Mutations at an antibody interface with a DUF2442 protein

The target was a DUF2442 domain-containing protein from the Terrabacteria group.

Target sequence: MLIQDVSTDDDTLTVDLSDGRSIAAPLAWYPRLWHGTPDERSRWRLIGSGQGIHWPDLDEDISLEGLILGRPSNESQKSLNRWLSARSHSASS

Starting antibody Fv, with heavy (HC) and light (LC) chains each numbered sequentially: VH: QVQLVQSGAEVKKPGASVKVSCKGSGYTFTDYFIHWVRQAPGQRLEWIGEIFPKYDPTKYNQKFKGRVTLTVDISASTAYMELSSLRSEDTAVYYCARSWPFPYIKLDIWGQGTLVTVSS VL: DVVMTQSPLSLPVTPGEPASISCRSSQSLLKSSGINGLNWYLQKPGQSPQLLIYGASNRASGVPDRFSGSGSGTDFTLKISRVEAEDVGVYYCMQSYQSPRTFGQGTKVEIK

Structure prediction before any mutation:
């Protein structure tokens, strides 16, 4: 069972699977996706031979196993705050 | 029983700040968004913003950009809304309400409301 | 911002008769999942709002069968099949499709 497609809206991450099923999870469970723009969330790559997703603009990885098991992000608040601070500097011209 | 209990009424002068608290009980506080909604006298309900207690993801109504800050104290199961640079038109009842994060964003439990009066 | 428009704004009713409230949005509220991000709330006099309908047509827990919601996309309707005295108050639609969440103007239902 492999990941076929990934989409997001304002509230939801949806992942389509090779067996025709889909998994949906709250976007709020993945704070880097939450803080990302729609364009940043739309630019994703499959990793781990289709068992994981990487978002290069957000430096975020999510595993298919984690999605099936209902695992939110394990990122610490300090790590997230550091990333948010760094991206503000990068986004400034 | 699931409850949201808000802090008491406030009277403020223009230019001041107010911080309203919202304490949740009877449910797993970190599993739900807390939304803030206000209602000025005779006016429609107006959404201010939302916060998810885990990692503090927030969204704000752009109308309040720069004046509102939403925070959470998980250990106290309490959300806070701070509104700064108060004006007379900020006089309203301020509500907190919770929602499950998906697939339906619905405000199923509301606090009792906090009247904030801004007058000189 | 998504603009929500209710009609009528005032709705006097006789007890036992039906009532109908319309809500229109400035854009579609239908998500790709097939869910409409549209809720209905009742604010009884002196009370906080309470949820009646979510996802356009789902009754919230404890809401009587006389309340029903319908519609999809941009046009939504709340119906009360037989109005009771306890149903007086202001009814609001709210879109939960996107941020900022926005409410209609409200429809005041009162007994005449």
């Amino acid at each position: 069972m492999l990941i076929q497609d990934v989409s997001t809206d304002d509230d939801t991450l949806t992942v389509d699977l090779s067996d025709g099923r889909s998994i949906a999870a709250p976007l709020a469970w993945y704070p880097r996706l939450w803080h990302g723009t729609p364009d940043e969330r739309s630019r994703w790559r499959l990793i781990g031979s289709g068992q994981g997703i990487h978002w290069p603009d957000l430096d975020e990885d999510i595993s298919l196993e984690g999605l099936i098991l209902g695992r939110p992000s394990n990122e610490s608040q300090k790590s997230l705050n550091r990333w948010l601070s760094a991206r503000s500097h990068s986004a400034s011209s | 029983q699931v409850q949201l209990v808000q802090s008491g009424a406030e009277v403020k002068k223009p230019g001041a700040s107010v911080k309203v608290s919202c304490k949740g009980s009877g449910y797993t506080f970190t599993d739900y968004f807390i939304h803030w909604v206000r209602q000025a006298p005779g006016q429609r309900l107006e959404w201010i913003g939302e916060i998810f207690p885990k990692y503090d993801p927030t969204k704000y109504n752009q109308k309040f950009k720069g004046r509102v800050t939403l925070t959470v104290d998980i250990s106290a199961s309490t959300a806070y809304m701070e509104l700064s640079s108060l004006r007379s038109e900020d006089t309203a009842v301020y509500y907190c309400a919770r929602s499950w994060p998906f697939p339906y964003i619905k405000l199923d439990i509301w606090g009792q409301g906090t009247l904030v009066t801004v007058s000189s | 911002d998504v603009v929500m428009t209710q009609s009528p704004l005032s709705l006097p009713v006789t007890p036992g008769e039906p009532a109908s409230i319309s809500c229109r949005s400035s854009q579609s509220l239908l998500k790709s999942s097939g869910i409409n991000g549209l809720n209905w709330y009742l604010q009884k006099p002196g009370q906080s709002p309470q949820l009646l309908i979510y996802g356009a047509s789902n009754r919230a827990s404890g809401v009587p069968d006389r309340f029903s919601g319908s519609g999809s996309g941009t046009d939504f309707t709340l119906k009360i099949s037989r109005v009771e005295a306890e149903d007086v108050g202001v009814y609001y639609c709210m879109q939960s499709y996107q941020s900022p969440r926005t409410f209609g103007q409200g429809t005041k239902v009162e007994i005449k």

Every binding outcome was a prediction from a modelled interface, with structures and outcomes alike computed, not measured.

The first design put alanine in place of HC Phe102, in CDR-H3. For this variant, binding was expected to be stronger than the starting antibody's. The phenylalanine had lain against target Ala24, Ala25 and Pro26, whereas alanine touched Pro26 and Asp11. Although some LC polar contacts were lost, HC Glu50 no longer sat near target Asp11, so relief of charge repulsion may have helped. This design became the reference, the best so far and the base for further mutations.

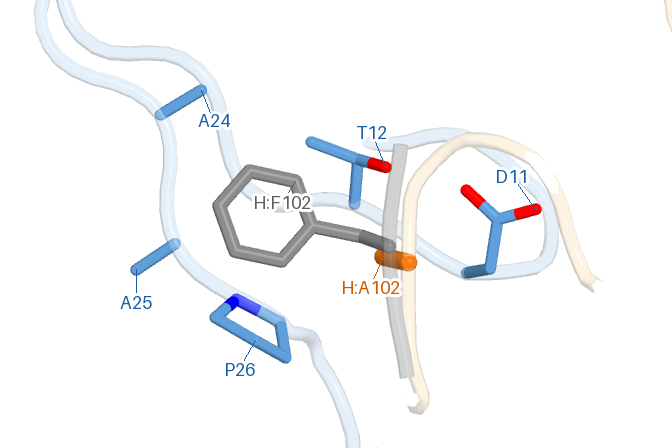
Alanine (orange) in place of HC Phe102 (gray), with target Asp11, Ala24, Ala25 and Pro26 in blue. In every panel, a dashed line is a polar contact in that particular model; some don't hold up in repeat predictions, and the text doesn't count them.

The second design put valine in place of HC Phe33, in CDR-H1. As long as valine was included, the binder was predicted to underperform the reference. The ring had rested on target Ala28 and Trp34, while valine, probably too short to reach them, made no lasting contact. Phenylalanine was kept.

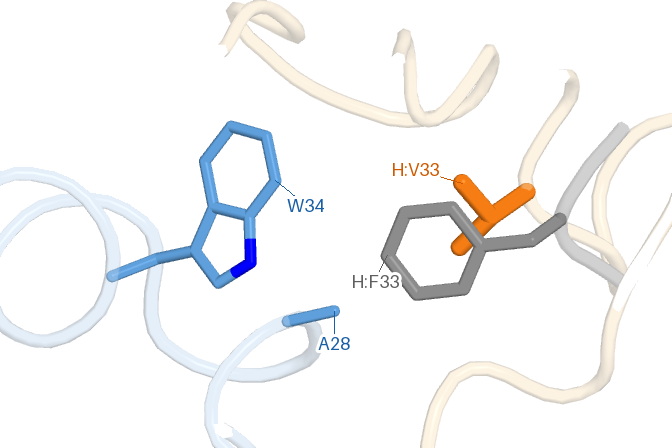
Valine in place of HC Phe33, with target Ala28 and Trp34.

The third design put phenylalanine in place of HC Tyr55, leucine in place of HC Pro57 and histidine in place of HC Trp100. Upon these mutations, the complex was predicted to form far more readily. In CDR-H2, Phe55 gave up tyrosine's hydrogen bonds to the target backbone at Ser73 and Glu75 and settled against target Trp29, Pro31 and Ser73. Leu57 kept proline's contact with target Trp34 and added Ala28, Pro31 and His35. HC Trp100 had only grazed target Trp29, and histidine made no stable contact. Fuller coverage of a largely nonpolar patch seemed the likely cause, though this design alone could not apportion credit. All three mutations entered the new reference.

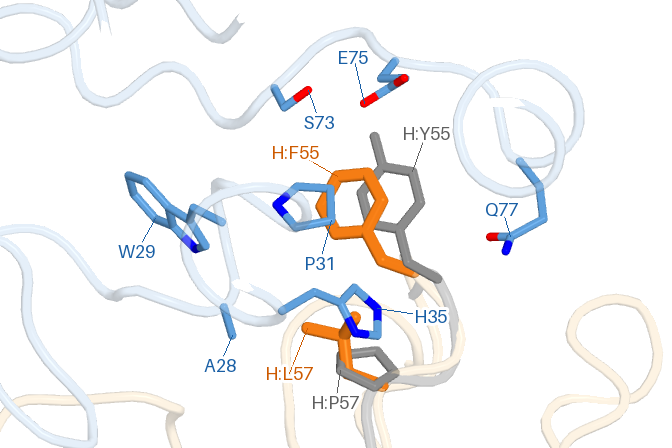
Phenylalanine in place of HC Tyr55 and leucine in place of HC Pro57, with target Ala28, Trp29, Pro31, His35 and Ser73.

The fourth design put threonine in place of LC Ser96, in CDR-L3. Modelling suggested that this left recognition of the target about the same. Both small side chains merely brushed target Asp11, and a new salt bridge from LC Arg101 to that aspartate brought no evident benefit. The reference was unchanged.

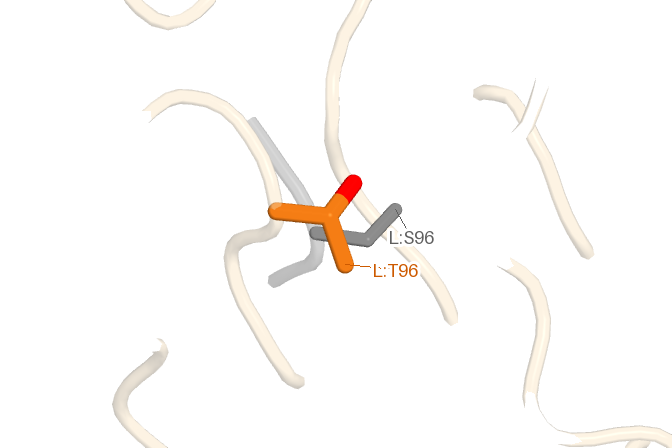
Threonine in place of LC Ser96, with no target residue near enough to draw.

The fifth design put glutamate in place of HC Asp56 and alanine in place of both HC Thr58 and HC Pro101. This form was predicted to grip the target about as tightly as the reference. The longer Glu56 reached target Gln77 more fully, Ala58 still only skimmed target Trp34, and Ala101 preserved the contact with target Pro26. These positions seemed to tolerate modest changes, but none was adopted.

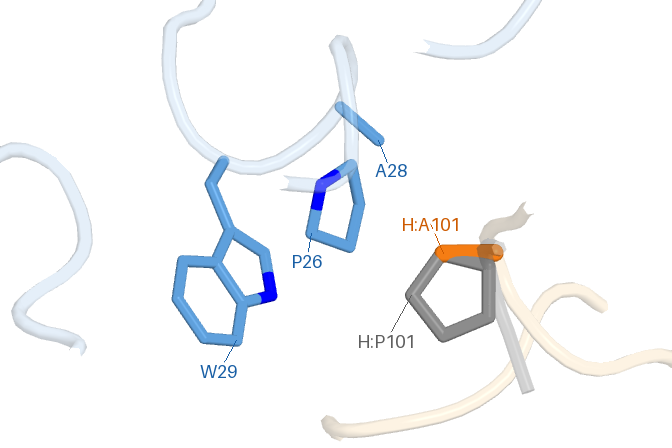
Alanine in place of HC Pro101, with target Pro26, Ala28 and Trp29.

The sixth design put alanine in place of HC Thr58, glutamate in place of HC Pro101 and glycine in place of LC Arg101. For this variant, binding was expected to be far weaker than the reference's. Ala58 remained marginal, Glu101 lost target Pro26, and glycine removed the salt bridge to target Asp10. LC Lys31 also lost its bridge to target Asp11. Removing a positive charge while adding a negative one plausibly suited this acidic site poorly, and the design was dropped.

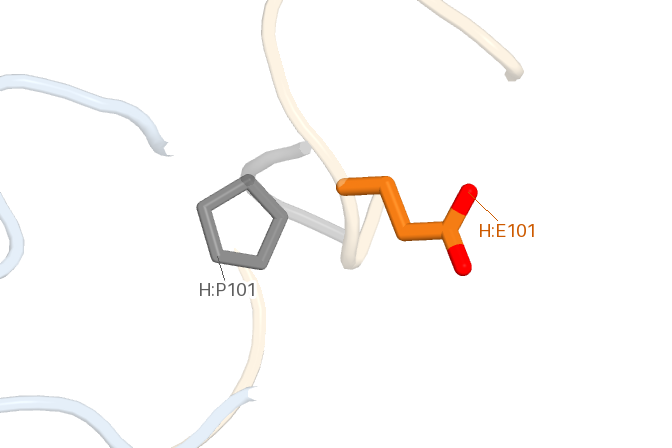
Glutamate in place of HC Pro101, with the old binder laid onto the new pose and no target residue near enough to draw.

The seventh design put isoleucine in place of both HC Leu57 and HC Pro101, and histidine in place of LC Arg101. With these included, the binder was predicted to fall far short of the reference. Ile57, which branches nearer the backbone than leucine, missed target Pro31, and the mostly neutral histidine lost the bridge to target Asp10. Ile101 added target Trp29 to its Pro26 contact, apparently too little to compensate. The reference stood.

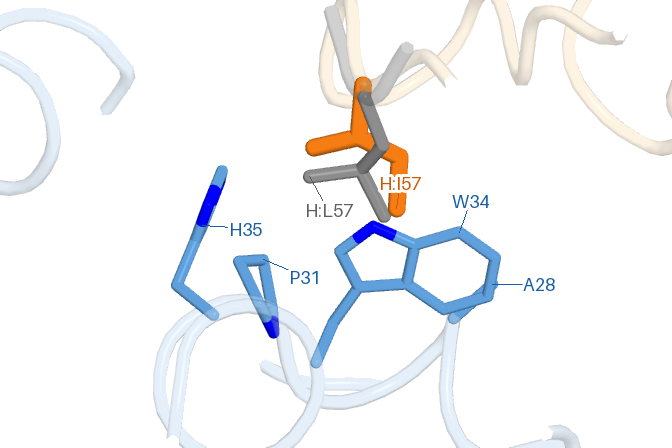
Isoleucine in place of HC Leu57, with target Ala28, Pro31, Trp34 and His35.

The eighth design put tryptophan in place of HC Leu57. Upon this mutation, the modelled complex formed far less readily. Tryptophan retained target Ala28, Pro31 and Trp34, lost His35, and added Tyr30 and Leu80. The contacts alone did not explain so large a drop, though the bulky ring may have fitted awkwardly. Leucine stayed.

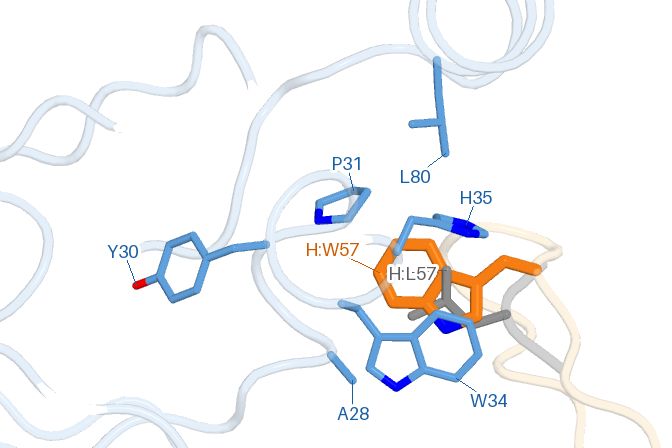
Tryptophan in place of HC Leu57, with target Ala28, Tyr30, Pro31, Trp34, His35 and Leu80.

The ninth design put leucine in place of HC Phe55, serine in place of HC Thr58 and threonine in place of HC Pro101. Modelling suggested that these greatly hindered recognition. Ser58 stayed peripheral and Thr101 still met target Pro26. Leu55 held target Trp29 and Pro31 but lost Ser73, while neighbouring HC Lys54 left target Pro72. An aromatic ring may have been needed to span the target's helix and loop, although no mutation was isolated. None was kept.

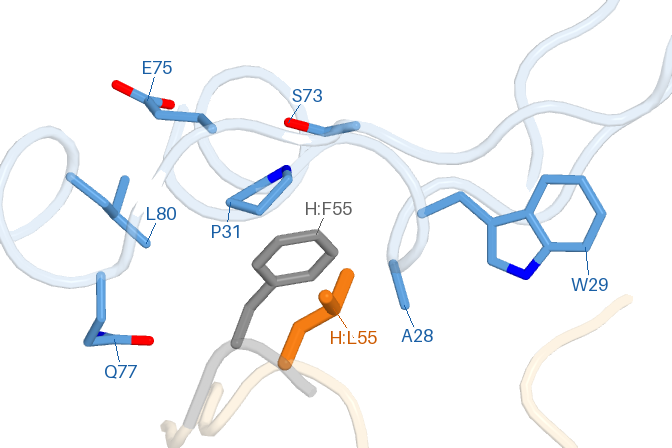
Leucine in place of HC Phe55, with target Trp29, Pro31 and Ser73.

The tenth design put leucine in place of both HC Phe33 and HC Pro103, and arginine in place of LC Ser99. This form was predicted to hold the target about as tightly as the reference. Where serine had scarcely reached target Asp10, arginine hydrogen-bonded to it, lay against target Trp34 and formed a salt bridge with target Asp11. Leu33 lost target Ala28, however, and Leu103 remained marginal. Gains and losses may have cancelled, and the reference was retained.

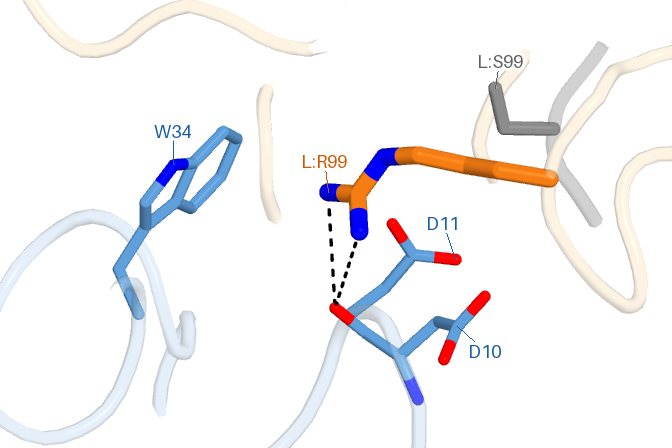
Arginine in place of LC Ser99, with target Asp10, Asp11 and Trp34.

The eleventh design put leucine in place of HC Phe55, isoleucine in place of HC Thr58 and glutamine in place of HC Lys59. For this variant, much weaker binding was expected. Leu55 again lost target Ser73, and Ile58 only grazed target Trp34. Gln59 still touched that tryptophan but, being uncharged, lost the salt bridge to target Asp10. Either loss could have mattered, and the design was set aside.

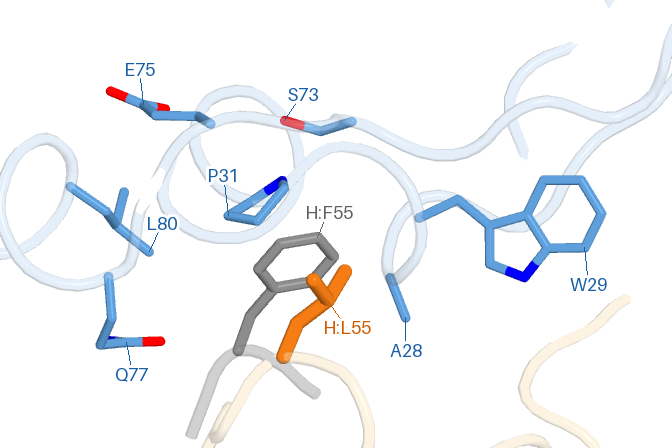
Leucine in place of HC Phe55, with target Ala28, Trp29, Pro31 and Ser73.

The twelfth design put glycine in place of HC Phe33, methionine in place of HC Phe52 and proline in place of LC Arg101. As long as these were present, the binder was predicted to trail the reference by a wide margin. Both rings had pressed on target Ala28, which glycine missed and methionine hardly reached. Proline could not replace the bridge to target Asp10. Nonpolar and charged losses probably compounded, and nothing was carried forward.

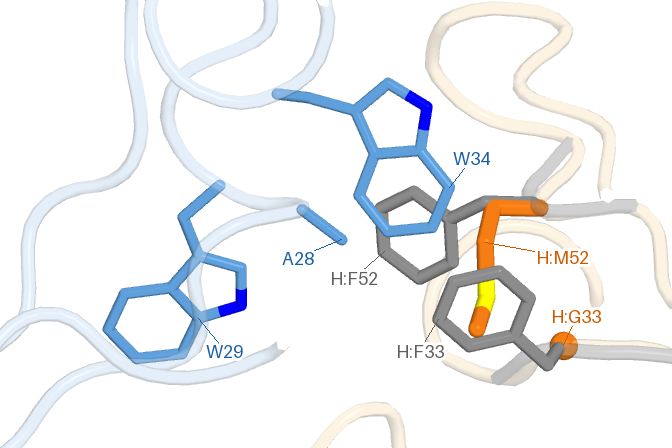
Methionine in place of HC Phe52 and glycine in place of HC Phe33, with target Ala28, Trp29 and Trp34.

The thirteenth design put glycine in place of HC Lys54, tyrosine in place of HC Phe55 and histidine in place of LC Lys31. Upon these mutations, the complex was predicted to form less readily. Tyr55 regained its hydrogen bonds to the target backbone but left target Trp29. Gly54 lost target Pro72, and His31, in CDR-L1, lost the bridge to target Asp11. The restored hydrogen bonds apparently did not cover these losses, so the reference remained.

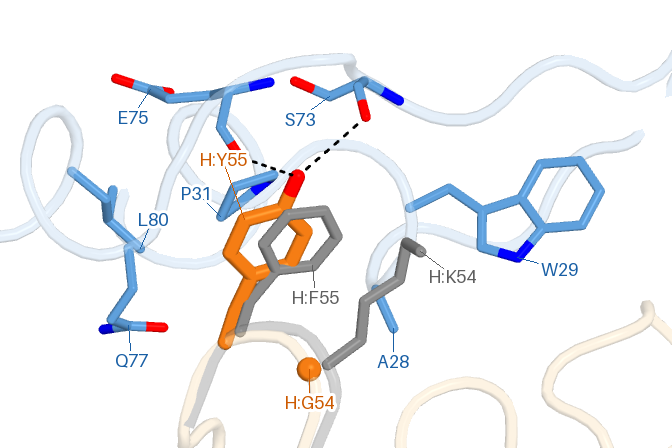
Tyrosine in place of HC Phe55 and glycine in place of HC Lys54, with target Trp29, Pro31, Ser73 and Glu75.

The fourteenth design put valine in place of HC Leu57, histidine in place of HC Ala102 and arginine in place of LC Lys31. Modelling suggested that these hindered recognition. Arg31 bridged target Asp9 as well as Asp11, and His102 added target Ala24, but the shorter Val57 lost target Ala28 and His35. That loss, or renewed bulk at HC position 102, may have outweighed the gains. The mutations were discarded.

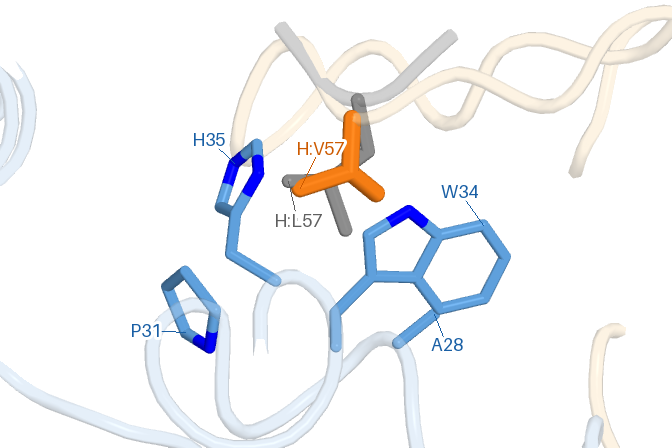
Valine in place of HC Leu57, with target Ala28, Pro31, Trp34 and His35.

The fifteenth design put proline back in place of HC Leu57. This form was predicted to grip the target far less tightly. Proline touched target Trp34 and His35 but not Ala28 or Pro31. This lone reversal pointed to leucine as a major contributor to the third design's gain, and leucine was retained.

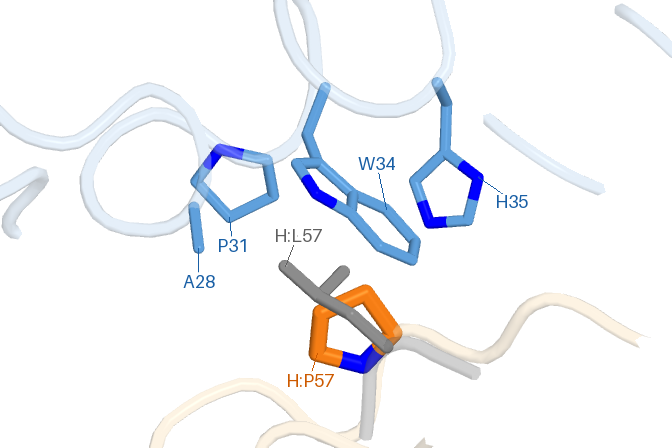
Proline in place of HC Leu57, with target Ala28, Pro31, Trp34 and His35.

The sixteenth design put glutamate in place of HC Lys54, alanine in place of HC Pro101 and histidine in place of LC Lys31. For this variant, binding was expected to be far weaker than the reference's. Glu54 lost target Pro72, and His31 traded the bridge to target Asp11 for a hydrogen bond to Asp9. Ala101 kept target Pro26 and had been tolerated earlier, so the lysine replacements were the likelier cause. The reference held.

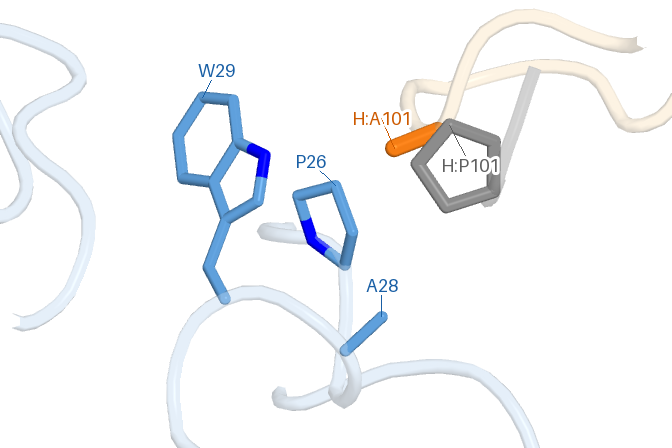
Alanine in place of HC Pro101, with target Pro26, Ala28 and Trp29.

The best overall was the third design, predicted to bind far better than the starting antibody. It carried HC Phe55, Leu57, His100 and Ala102, with the LC unchanged.

Final sequence: VH: QVQLVQSGAEVKKPGASVKVSCKGSGYTFTDYFIHWVRQAPGQRLEWIGEIFPKFDLTKYNQKFKGRVTLTVDISASTAYMELSSLRSEDTAVYYCARSHPAPYIKLDIWGQGTLVTVSS VL: DVVMTQSPLSLPVTPGEPASISCRSSQSLLKSSGINGLNWYLQKPGQSPQLLIYGASNRASGVPDRFSGSGSGTDFTLKISRVEAEDVGVYYCMQSYQSPRTFGQGTKVEIK

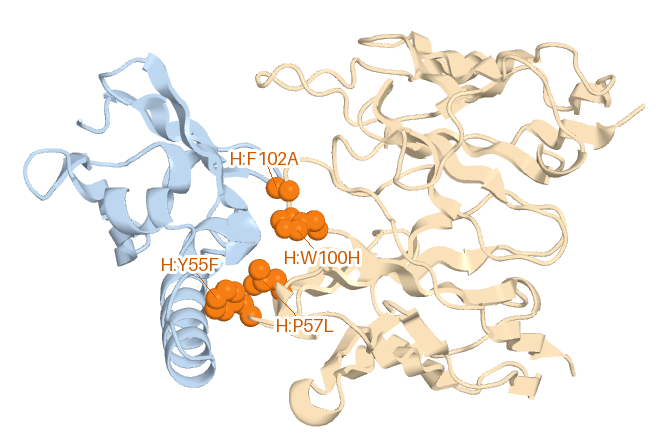
The final complex, with the target pale blue, the binder pale orange and side chains that differ from the start as orange spheres.

The predictions favored nonpolar coverage of target Ala28, Trp29, Pro31, Trp34 and His35. The clearest preference was leucine at HC position 57, where proline or tryptophan alone was very costly and designs containing valine or isoleucine also fell behind. Phenylalanine was favored over valine at HC position 33, although leucine was tolerated alongside other mutations. Phenylalanine also appeared to suit HC positions 52 and 55, on evidence from combined mutations only. Beside target Pro26, alanine was favored over phenylalanine at HC position 102, and proline or alanine served at HC position 101.

At the target's acidic loop, the predictions favored keeping positive side chains, with HC Lys59 and LC Arg101 facing Asp10 and LC Lys31 facing Asp11. Every design that removed one of these charges was predicted to bind worse, though each carried other mutations too. The changes to avoid were therefore losing those charges, altering the size or branching of HC Leu57, shrinking HC Phe33 sharply and, more tentatively, placing glutamate at HC position 54 or 101. Additional contacts did not by themselves ensure stronger predicted binding.